# Protein C10 and a nanobody: what makes the binder better?

Target, Protein C10 from Mollusca: MAAPLQHFSLQDCKNALSDVLDALKEGENFQRLEEAKISAGNDMLRTMQIVFPVATNIQMTVIERYGFPPDGEGIIRFTQAVKMYEKQDEEIQQLNHALKTLLIPSVTVVPSGPEQHNGS

Starting binder, a nanobody, numbered sequentially along the chain as the target is: QVQLVETGGGLVQAGGSLRLSCAASGNISSILMMGWYRQAPGKQRELVAAIFFDGDRFYADSVQGRFTISRDNAKNAVYLQMNSLTPEDTAVYFCNALRVPKLGGGTTRNYWGQGTQVTVSS

This is the structural model for those sequences.
Amino acid sequence: MAAPLQHFSLQDCKNALSDVLDALKEGENFQRLEEAKISAGNDMLRTMQIVFPVATNIQMTVIERYGFPPDGEGIIRFTQAVKMYEKQDEEIQQLNHALKTLLIPSVTVVPSGPEQHNGS
Amino acid sequence: QVQLVETGGGLVQAGGSLRLSCAASGNISSILMMGWYRQAPGKQRELVAAIFFDGDRFYADSVQGRFTISRDNAKNAVYLQMNSLTPEDTAVYFCNALRVPKLGGGTTRNYWGQGTQVTVSS
């Protein structure tokens, strides 16, 4: 079992998620995201290549302030911490859902759920 | 770099099933998403299904309900279970891994497998 981050509390998690959401909606960032979405159109390959990196780069700027490396490893560690806390906090669940919708717009996201059979 | 090895393609009758596998190796520490794309003759490559590091999944509308993507973290592998296949599913299927750069470190990198042929006969 992976060890949790030493200095990333449940309240830090709420604050970080809120800060990421605010950053994604901030005027210049929002404009960058909207321009990327227009450039990608309805093409899912282009969305993954153009929109997703813009969104994750913005996320990296925020989570760095909370001690996560500003790279893919940092995103993974942040996500692991969020998953740990969302098991016990409905607000974190709601914030994380909102974040996922902004990171991967215009797609249907199937949340990871309880296993039904050998599905994972 | 990241290496992706696909297996499981082949010829199958309409209505049948296949399971594709993709194993990842190399520098896999910053891969946030893995998935399957396909390219049919005369068409552009399209996303079929993807799975994020946190286990969230998404599917193209054309395969939703018929295809299931899954991941084995211990083997660093993803699988695509394809049920109720039709001739329109005939394509080369490519495994893809999406690696995001560090902040300020350049462009997103996509790694691709060599592709595996899936042929569905009517």

Everything said here about structure and binding is computed, from predicted complexes judged at their interface, and not measured.

## S30N + L32F

True or false: S30N + L32F, both in CDR1, strengthens predicted binding to the target.

Result: False; predicted binding is essentially unchanged, and the starting design remains the incumbent. N30 keeps what S30 had, packing against target G72 and a side-chain hydrogen bond to the backbone of E73. F32 still packs on target F52 and I75 but gives up G72 and I76. The likely reason for the tie is that each replacement resembles the original: polar for polar, nonpolar for nonpolar.

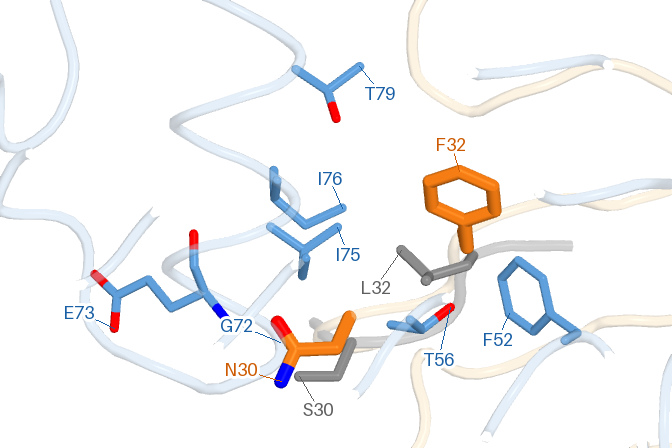
Close-up of S30N and L32F, with the old side chains gray, the new ones orange, and target residues including F52, G72, E73 and I75 in blue. Only one of the repeated predictions is pictured each time, with dashes for its possible hydrogen bonds; only those that persist from model to model count as bonds in the text.

## S29E + D54S + G55S + D56H

Consider S29E in CDR1 together with D54S, G55S and D56H in CDR2. Does the set raise, lower, or preserve predicted binding?

Result: Lowers it, so the incumbent stays. In the incumbent, D54 and D56 both form salt bridges with target K100. S54 keeps only its backbone hydrogen bond to K83, and H56 packs on I104 instead. E29 and S55 add only glancing contacts, and the whole pose shifts. A fair inference is that removing two negative charges facing a lysine hurts, though four substitutions arrive together and none can be blamed alone.

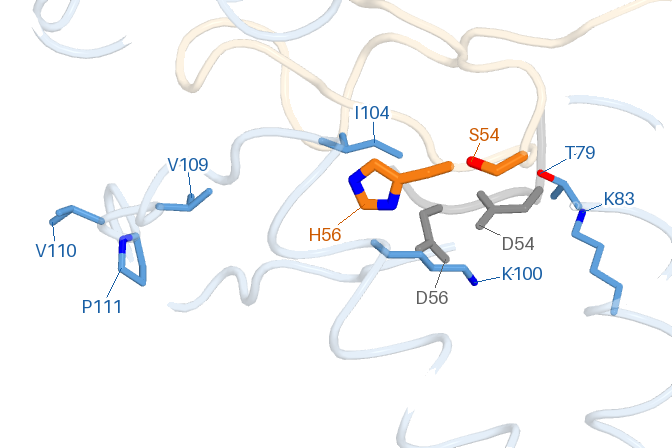
Close-up of D54S and D56H, with target residues including K83, K100 and I104.

## F53L + D56K + R57Y + N110H

True or false: F53L + D56K + R57Y in CDR2, with N110H in CDR3, would cost the binder some of its predicted binding.

Result: True, and the predicted loss is large; the incumbent stays. Before the change, F53 packs on target I76, D56 pairs with K100, R57 has no steady contact and N110 only grazes Q49. Afterward the model offers no trustworthy placement, so there are no new contacts to read. K56 would put a positive charge where D56 had met a positive lysine, a plausible problem, but the step can't isolate it.

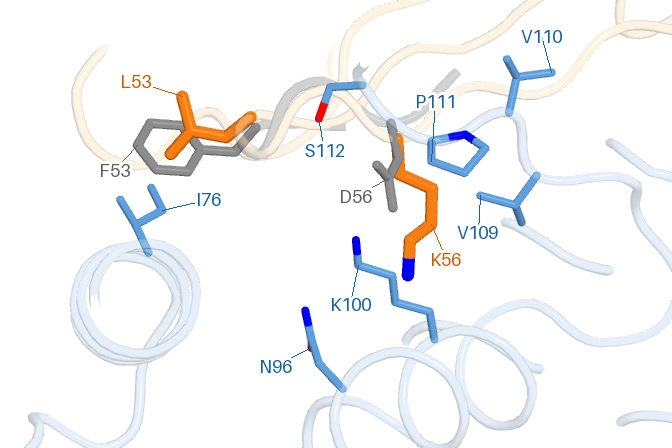
Close-up of F53L and D56K, the variant laid onto the earlier design's pose, with target residues including I76 and K100.

## D54E + N110Q

Is the D54E + N110Q variant, changed in CDR2 and CDR3, going to bind the target worse?

Result: No, about equally, by prediction; the incumbent stays. E54 keeps the salt bridge with target K100 and the backbone hydrogen bond to K83, and now packs on T79 and K83. Q110, like N110, stays at the margin, near L45, M48 and Q49. Elsewhere, S30 loses its hydrogen bond to the backbone of E73. The tie probably reflects the preserved negative charge at 54.

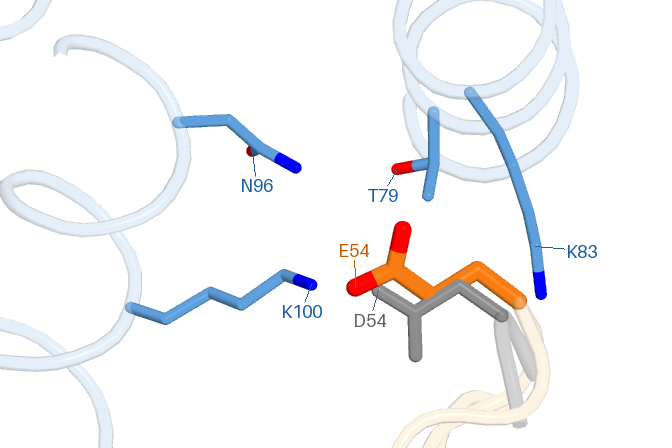
Close-up of D54E, with target residues T79, K83, N96 and K100.

## S30Y + I31F

Is the S30Y + I31F variant, with two larger aromatics in CDR1, an improvement over the incumbent for predicted binding?

Result: No, it's a step backward, and the incumbent stays. S30 had packed on target G72 and bonded to the backbone of E73; Y30 has no steady contact. I31 had lightly met I76, and F31 loses even that. The inference is that these bulky rings fit poorly at this edge of the interface, but the two substitutions are not separated.

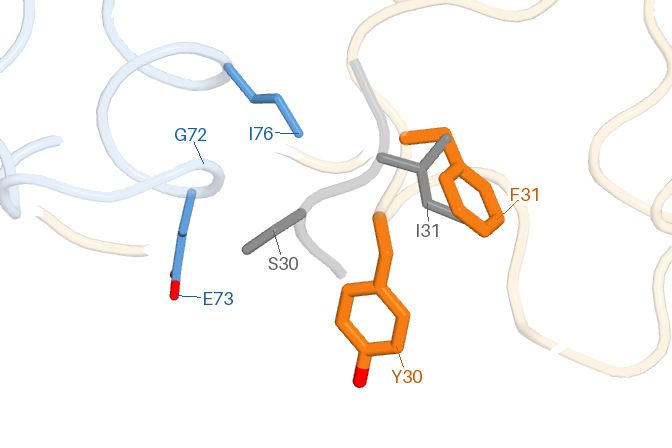
Close-up of S30Y and I31F, with target residues G72, E73 and I76.

## I31R + L32Y

True or false: I31R + L32Y, again in CDR1, strengthens predicted binding to the target.

Result: False; predicted binding gets much weaker, and the incumbent stays. L32 had packed on target F52, G72, I75 and I76, with I31 lightly against I76. The variant has no reliable modelled pose, so its contacts can't explain the drop. One inference is that a charged arginine and a polar tyrosine hydroxyl suit this nonpolar patch badly; F32, which lacks that hydroxyl, came through an earlier step without a predicted loss.

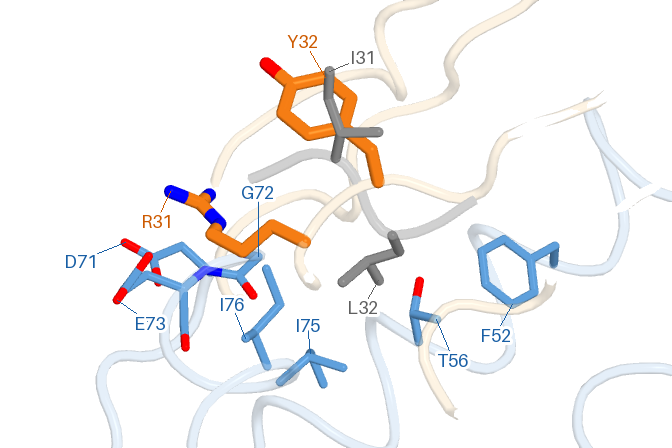
Close-up of I31R and L32Y, the variant laid onto the earlier design's pose, with target residues including F52, G72, I75 and I76.

## D54E + L103F

Consider D54E in CDR2 with L103F in CDR3. Does the pair raise, lower, or preserve predicted binding?

Result: Lowers it; the incumbent stays. E54 again holds the salt bridge with target K100. L103 had packed on N57, T61 and P70 and shared a backbone-backbone hydrogen bond with P70. F103 moves to D71 instead, the pose shifts, and both L32 and V100 lose target F52. Since D54E was tolerated beside N110Q, suspicion falls on F103, whose larger ring may not fit leucine's place.

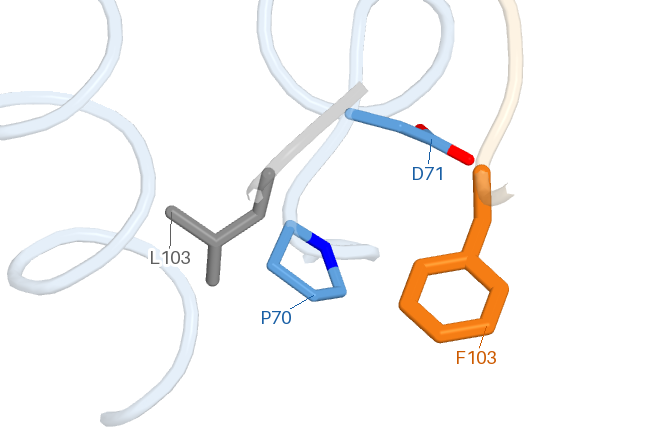
Close-up of L103F, the old binder laid onto the new pose, with target residues P70 and D71.

## R57K + K102R

True or false: R57K in CDR2 plus K102R in CDR3 would cost the binder some of its predicted binding.

Result: False; predicted binding is retained, though not improved, so the incumbent stays. Position 57 has no steady target contact before or after. R102 packs on target D71 just as K102 did. V100 loses its packing on F52, without a visible penalty. Both substitutions keep a positive charge, which probably explains the quiet outcome.

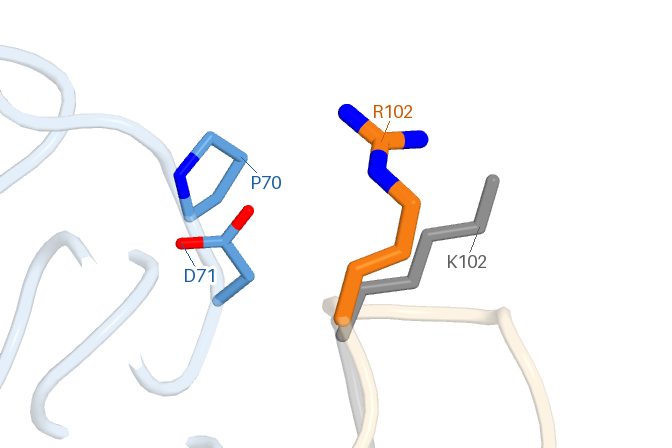
Close-up of K102R, with target residues P70 and D71.

## S30H + L103R

Is the S30H + L103R variant, changed in CDR1 and CDR3, going to bind the target worse?

Result: Yes, worse, by prediction; the incumbent stays. H30 keeps S30's contacts with target G72 and the backbone of E73, and adds packing on E73. R103, however, only skims P70 and D71, losing leucine's packing on N57, T61 and P70 and the backbone bond to P70. A long, charged side chain seems a poor replacement there, although S30H came along too.

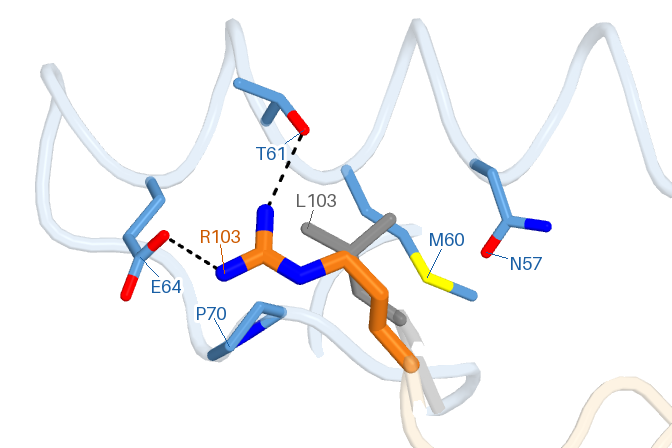
Close-up of L103R, with target residues N57, M60, T61, E64 and P70.

## D56T + L103A

Is the D56T + L103A variant, smaller at one CDR2 and one CDR3 position, an improvement over the incumbent for predicted binding?

Result: Yes, an improvement, and it becomes the new incumbent. That may surprise: T56 gives up the salt bridge with target K100 and only brushes K100 and I104. A103 trades leucine's packing for M60 while keeping the backbone bond to P70. V100 gains a backbone-backbone hydrogen bond with G72. Perhaps the small alanine lets CDR3 settle better, but the two substitutions share the credit.

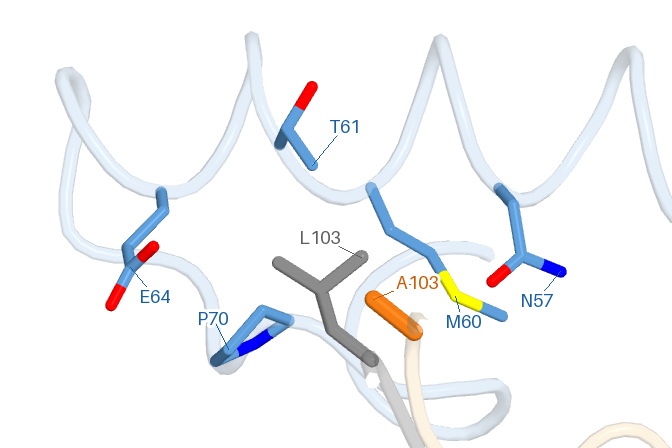
Close-up of L103A, with target residues N57, M60, T61, E64 and P70.

## F58G + P101S

True or false: F58G in CDR2 with P101S in CDR3 strengthens predicted binding to the target.

Result: True, predicted binding improves, and both substitutions are carried forward. F58 had packed on target M44; G58 merely grazes M44, L45 and M48. The pose shifts: framework L47 now packs on L45 and Q49, and F53 packs on I76, while L32 loses F52 and Y37 loses L45. S101 remains a light contact. Removing bulk at 58 may make room for this rearrangement, though P101S is not ruled out as a contributor.

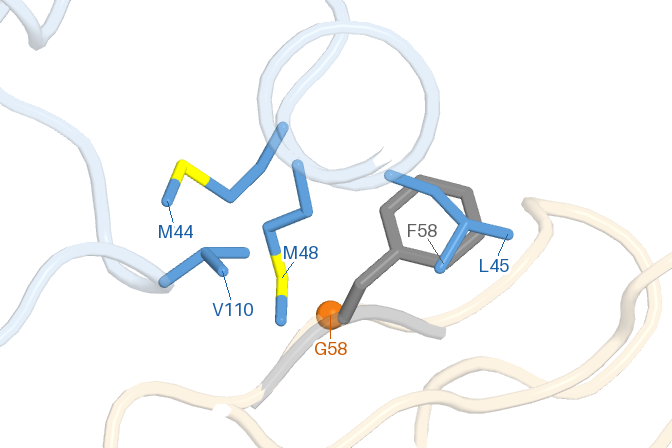
Close-up of F58G, the old binder laid onto the new pose, with target residues M44, L45, M48 and V110.

## G58A + G106N

Consider G58A in CDR2 with G106N in CDR3. Does the pair raise, lower, or preserve predicted binding?

Result: Lowers it, by a large predicted margin; the incumbent stays. A58 makes only light contact with target M44, V107 and T108. N106 now packs on N57, which G106 had just touched. The pose shifts again, costing L47 its packing on Q49 but bringing L32 back to F52 and Y37 back to L45. Those gains don't explain the drop; even alanine's small bulk at 58 may be unwelcome, but N106 is equally suspect.

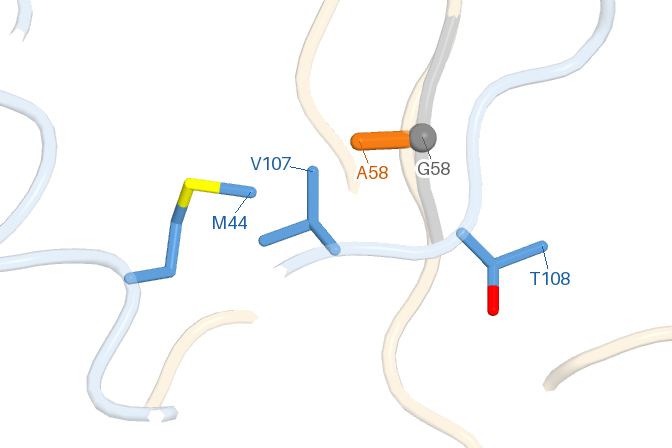
Close-up of G58A, the old binder laid onto the new pose, with target residues M44, V107 and T108.

## F53L + G105D

True or false: F53L in CDR2 with G105D in CDR3 would cost the binder some of its predicted binding.

Result: True, and much of it is lost; the incumbent stays. F53 now packs on target I75, I76 and T79, and L53 keeps only the two isoleucines. G105 had a backbone hydrogen bond to N57, which D105 reduces to a light touch. L32 loses G72 and I76, and V100 loses its backbone bond with G72. Leucine's lack of an aromatic ring may matter, but D105 clouds the verdict.

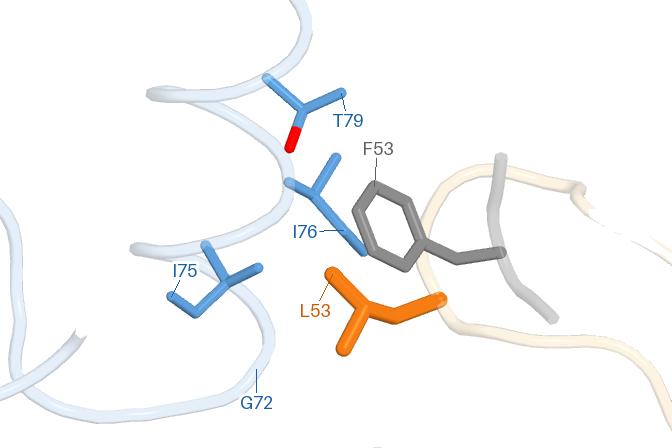
Close-up of F53L, with target residues G72, I75, I76 and T79.

## T56M + R57I + L98M + R99T

Is the T56M + R57I + L98M + R99T variant, two changes in CDR2 and two in CDR3, going to bind the target worse?

Result: No, better, by prediction, and it becomes the incumbent. T56 had come to pack on target M44 and F52; M56 keeps both and adds I104. M98 packs on P53, where L98 had no steady contact. I57 only grazes M44 and M48, as R57 did, and T99 touches nothing steadily. V100 adds N57, and K102 gains a salt bridge with E64. Longer nonpolar side chains plausibly suit this greasy surface, but the four are not separated.

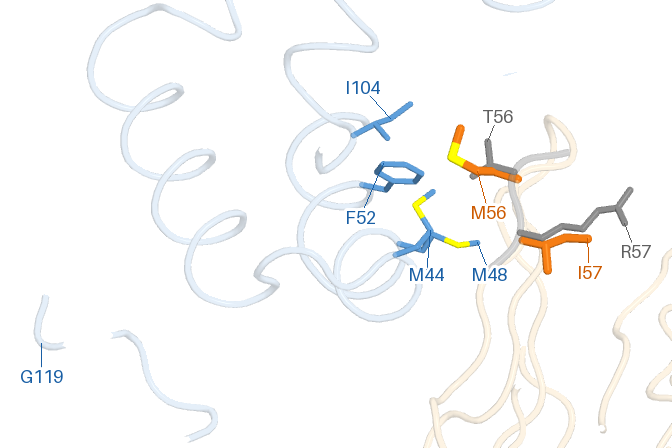
Close-up of T56M and R57I, with target residues including M44, M48, F52 and I104.

## S29T + F53L

Is the S29T + F53L variant, changed in CDR1 and CDR2, an improvement over the incumbent for predicted binding?

Result: No, it's a long step backward; the incumbent stays. T29 swaps S29's packing on target E73 for a backbone-backbone hydrogen bond with it. L53 again keeps I75 and I76 but loses T79, while L32 loses G72, I75 and I76. D54 gains a backbone bond to K83, evidently not enough. The smaller, nonaromatic leucine is a reasonable suspect, though S29T is present too.

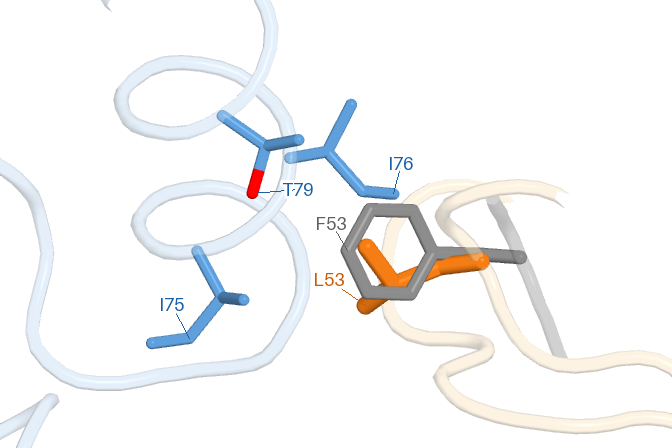
Close-up of F53L, with target residues I75, I76 and T79.

## I31V + F52T + G106D + T107N

True or false: I31V in CDR1, F52T in CDR2, and G106D + T107N in CDR3 together strengthen predicted binding to the target.

Result: False; predicted binding is essentially unchanged, and the incumbent stays. V31 still lightly touches target I76, and T52 still packs on target F52. D106 loses a marginal contact, while N107 gains packing on M60. M56 leaves target F52 and V100 leaves N57, but L32, M33 and F53 all pick up F52. These exchanges may roughly cancel out.

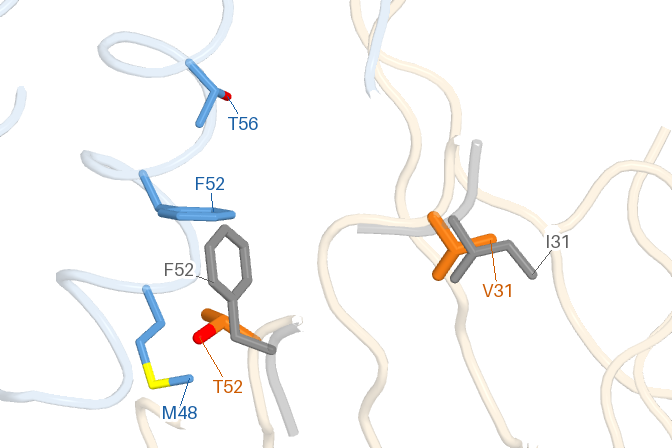
Close-up of I31V and F52T, with target residues M48, F52 and T56.

## M56L + G58D

Consider M56L + G58D, both in CDR2. Does the pair raise, lower, or preserve predicted binding?

Result: Lowers it, and by a lot; the incumbent stays. M56 had packed on target M44, F52 and I104; L56 keeps only I104. D58 packs on M44 and M48, where glycine had barely reached. The pose shifts, with M33 losing M48 and L47 losing Q49. A charged aspartate against two nonpolar methionines is a likely mismatch, but M56L may contribute.

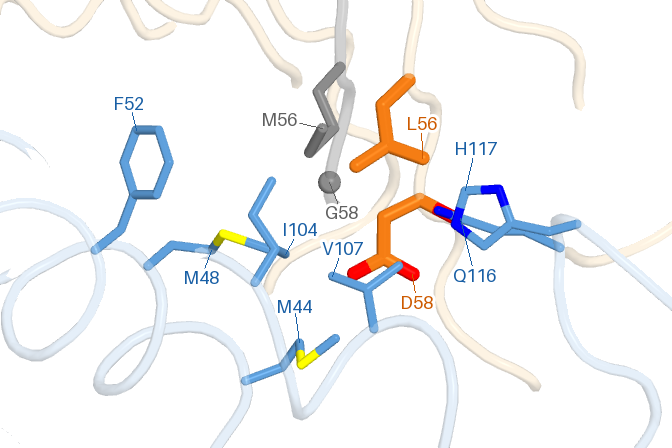
Close-up of M56L and G58D, with target residues including M44, M48, F52 and I104.

## The design that stands

The overall best is the T56M + R57I + L98M + R99T variant, which also carries L103A, F58G and P101S from earlier steps. It is predicted to be far better than the starting design.

Final binder: QVQLVETGGGLVQAGGSLRLSCAASGNISSILMMGWYRQAPGKQRELVAAIFFDGMIGYADSVQGRFTISRDNAKNAVYLQMNSLTPEDTAVYFCNAMTVSKAGGGTTRNYWGQGTQVTVSS

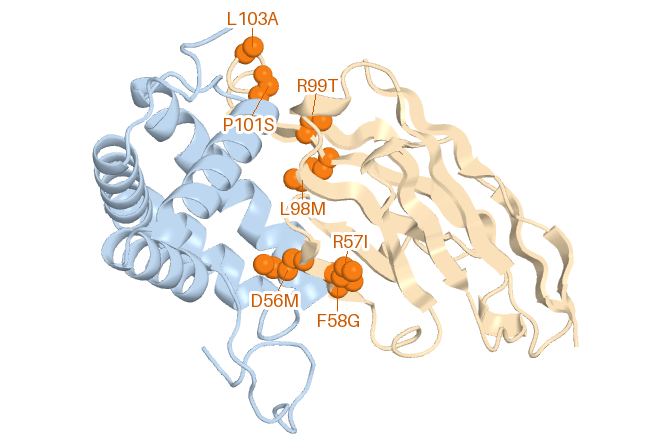
The whole final complex, target pale blue and binder pale orange, with side chains that differ from the start shown as orange spheres.

## What this target wants from a binder

The predictions favor a largely nonpolar interface. In CDR1, L32 lies against target T56, G72, I75 and I76, and M33 against M48; phenylalanine at 32 looks tolerable, while tyrosine beside I31R does not. In CDR2, F53 covers I75, I76 and T79. Leucine there accompanies a large predicted loss in all three steps that try it, always with other substitutions.

Position 56 does best as methionine, reaching M44, F52 and I104. Its neighbor 58 appears to want glycine: the alanine and aspartate variants both fall far behind, though each has a companion change. Framework L47 then rests on L45 and Q49.

In CDR3, M98 meets P53, V100 meets N57 and M60, and K102 pairs its positive charge with E64. Position 103 seems to want a small side chain, since alanine appears in an improved variant while phenylalanine and arginine appear in weaker ones.

What to avoid, on this evidence, is bulk at 58 and 103, charge against the nonpolar patches, and large aromatics at 30 and 31. Charge still has its uses: an acidic residue at 54 is tolerated as aspartate or glutamate, while the aspartate at 56 proves dispensable in company with L103A. Most of these lessons come from combined substitutions, so single changes would be the natural way to test them.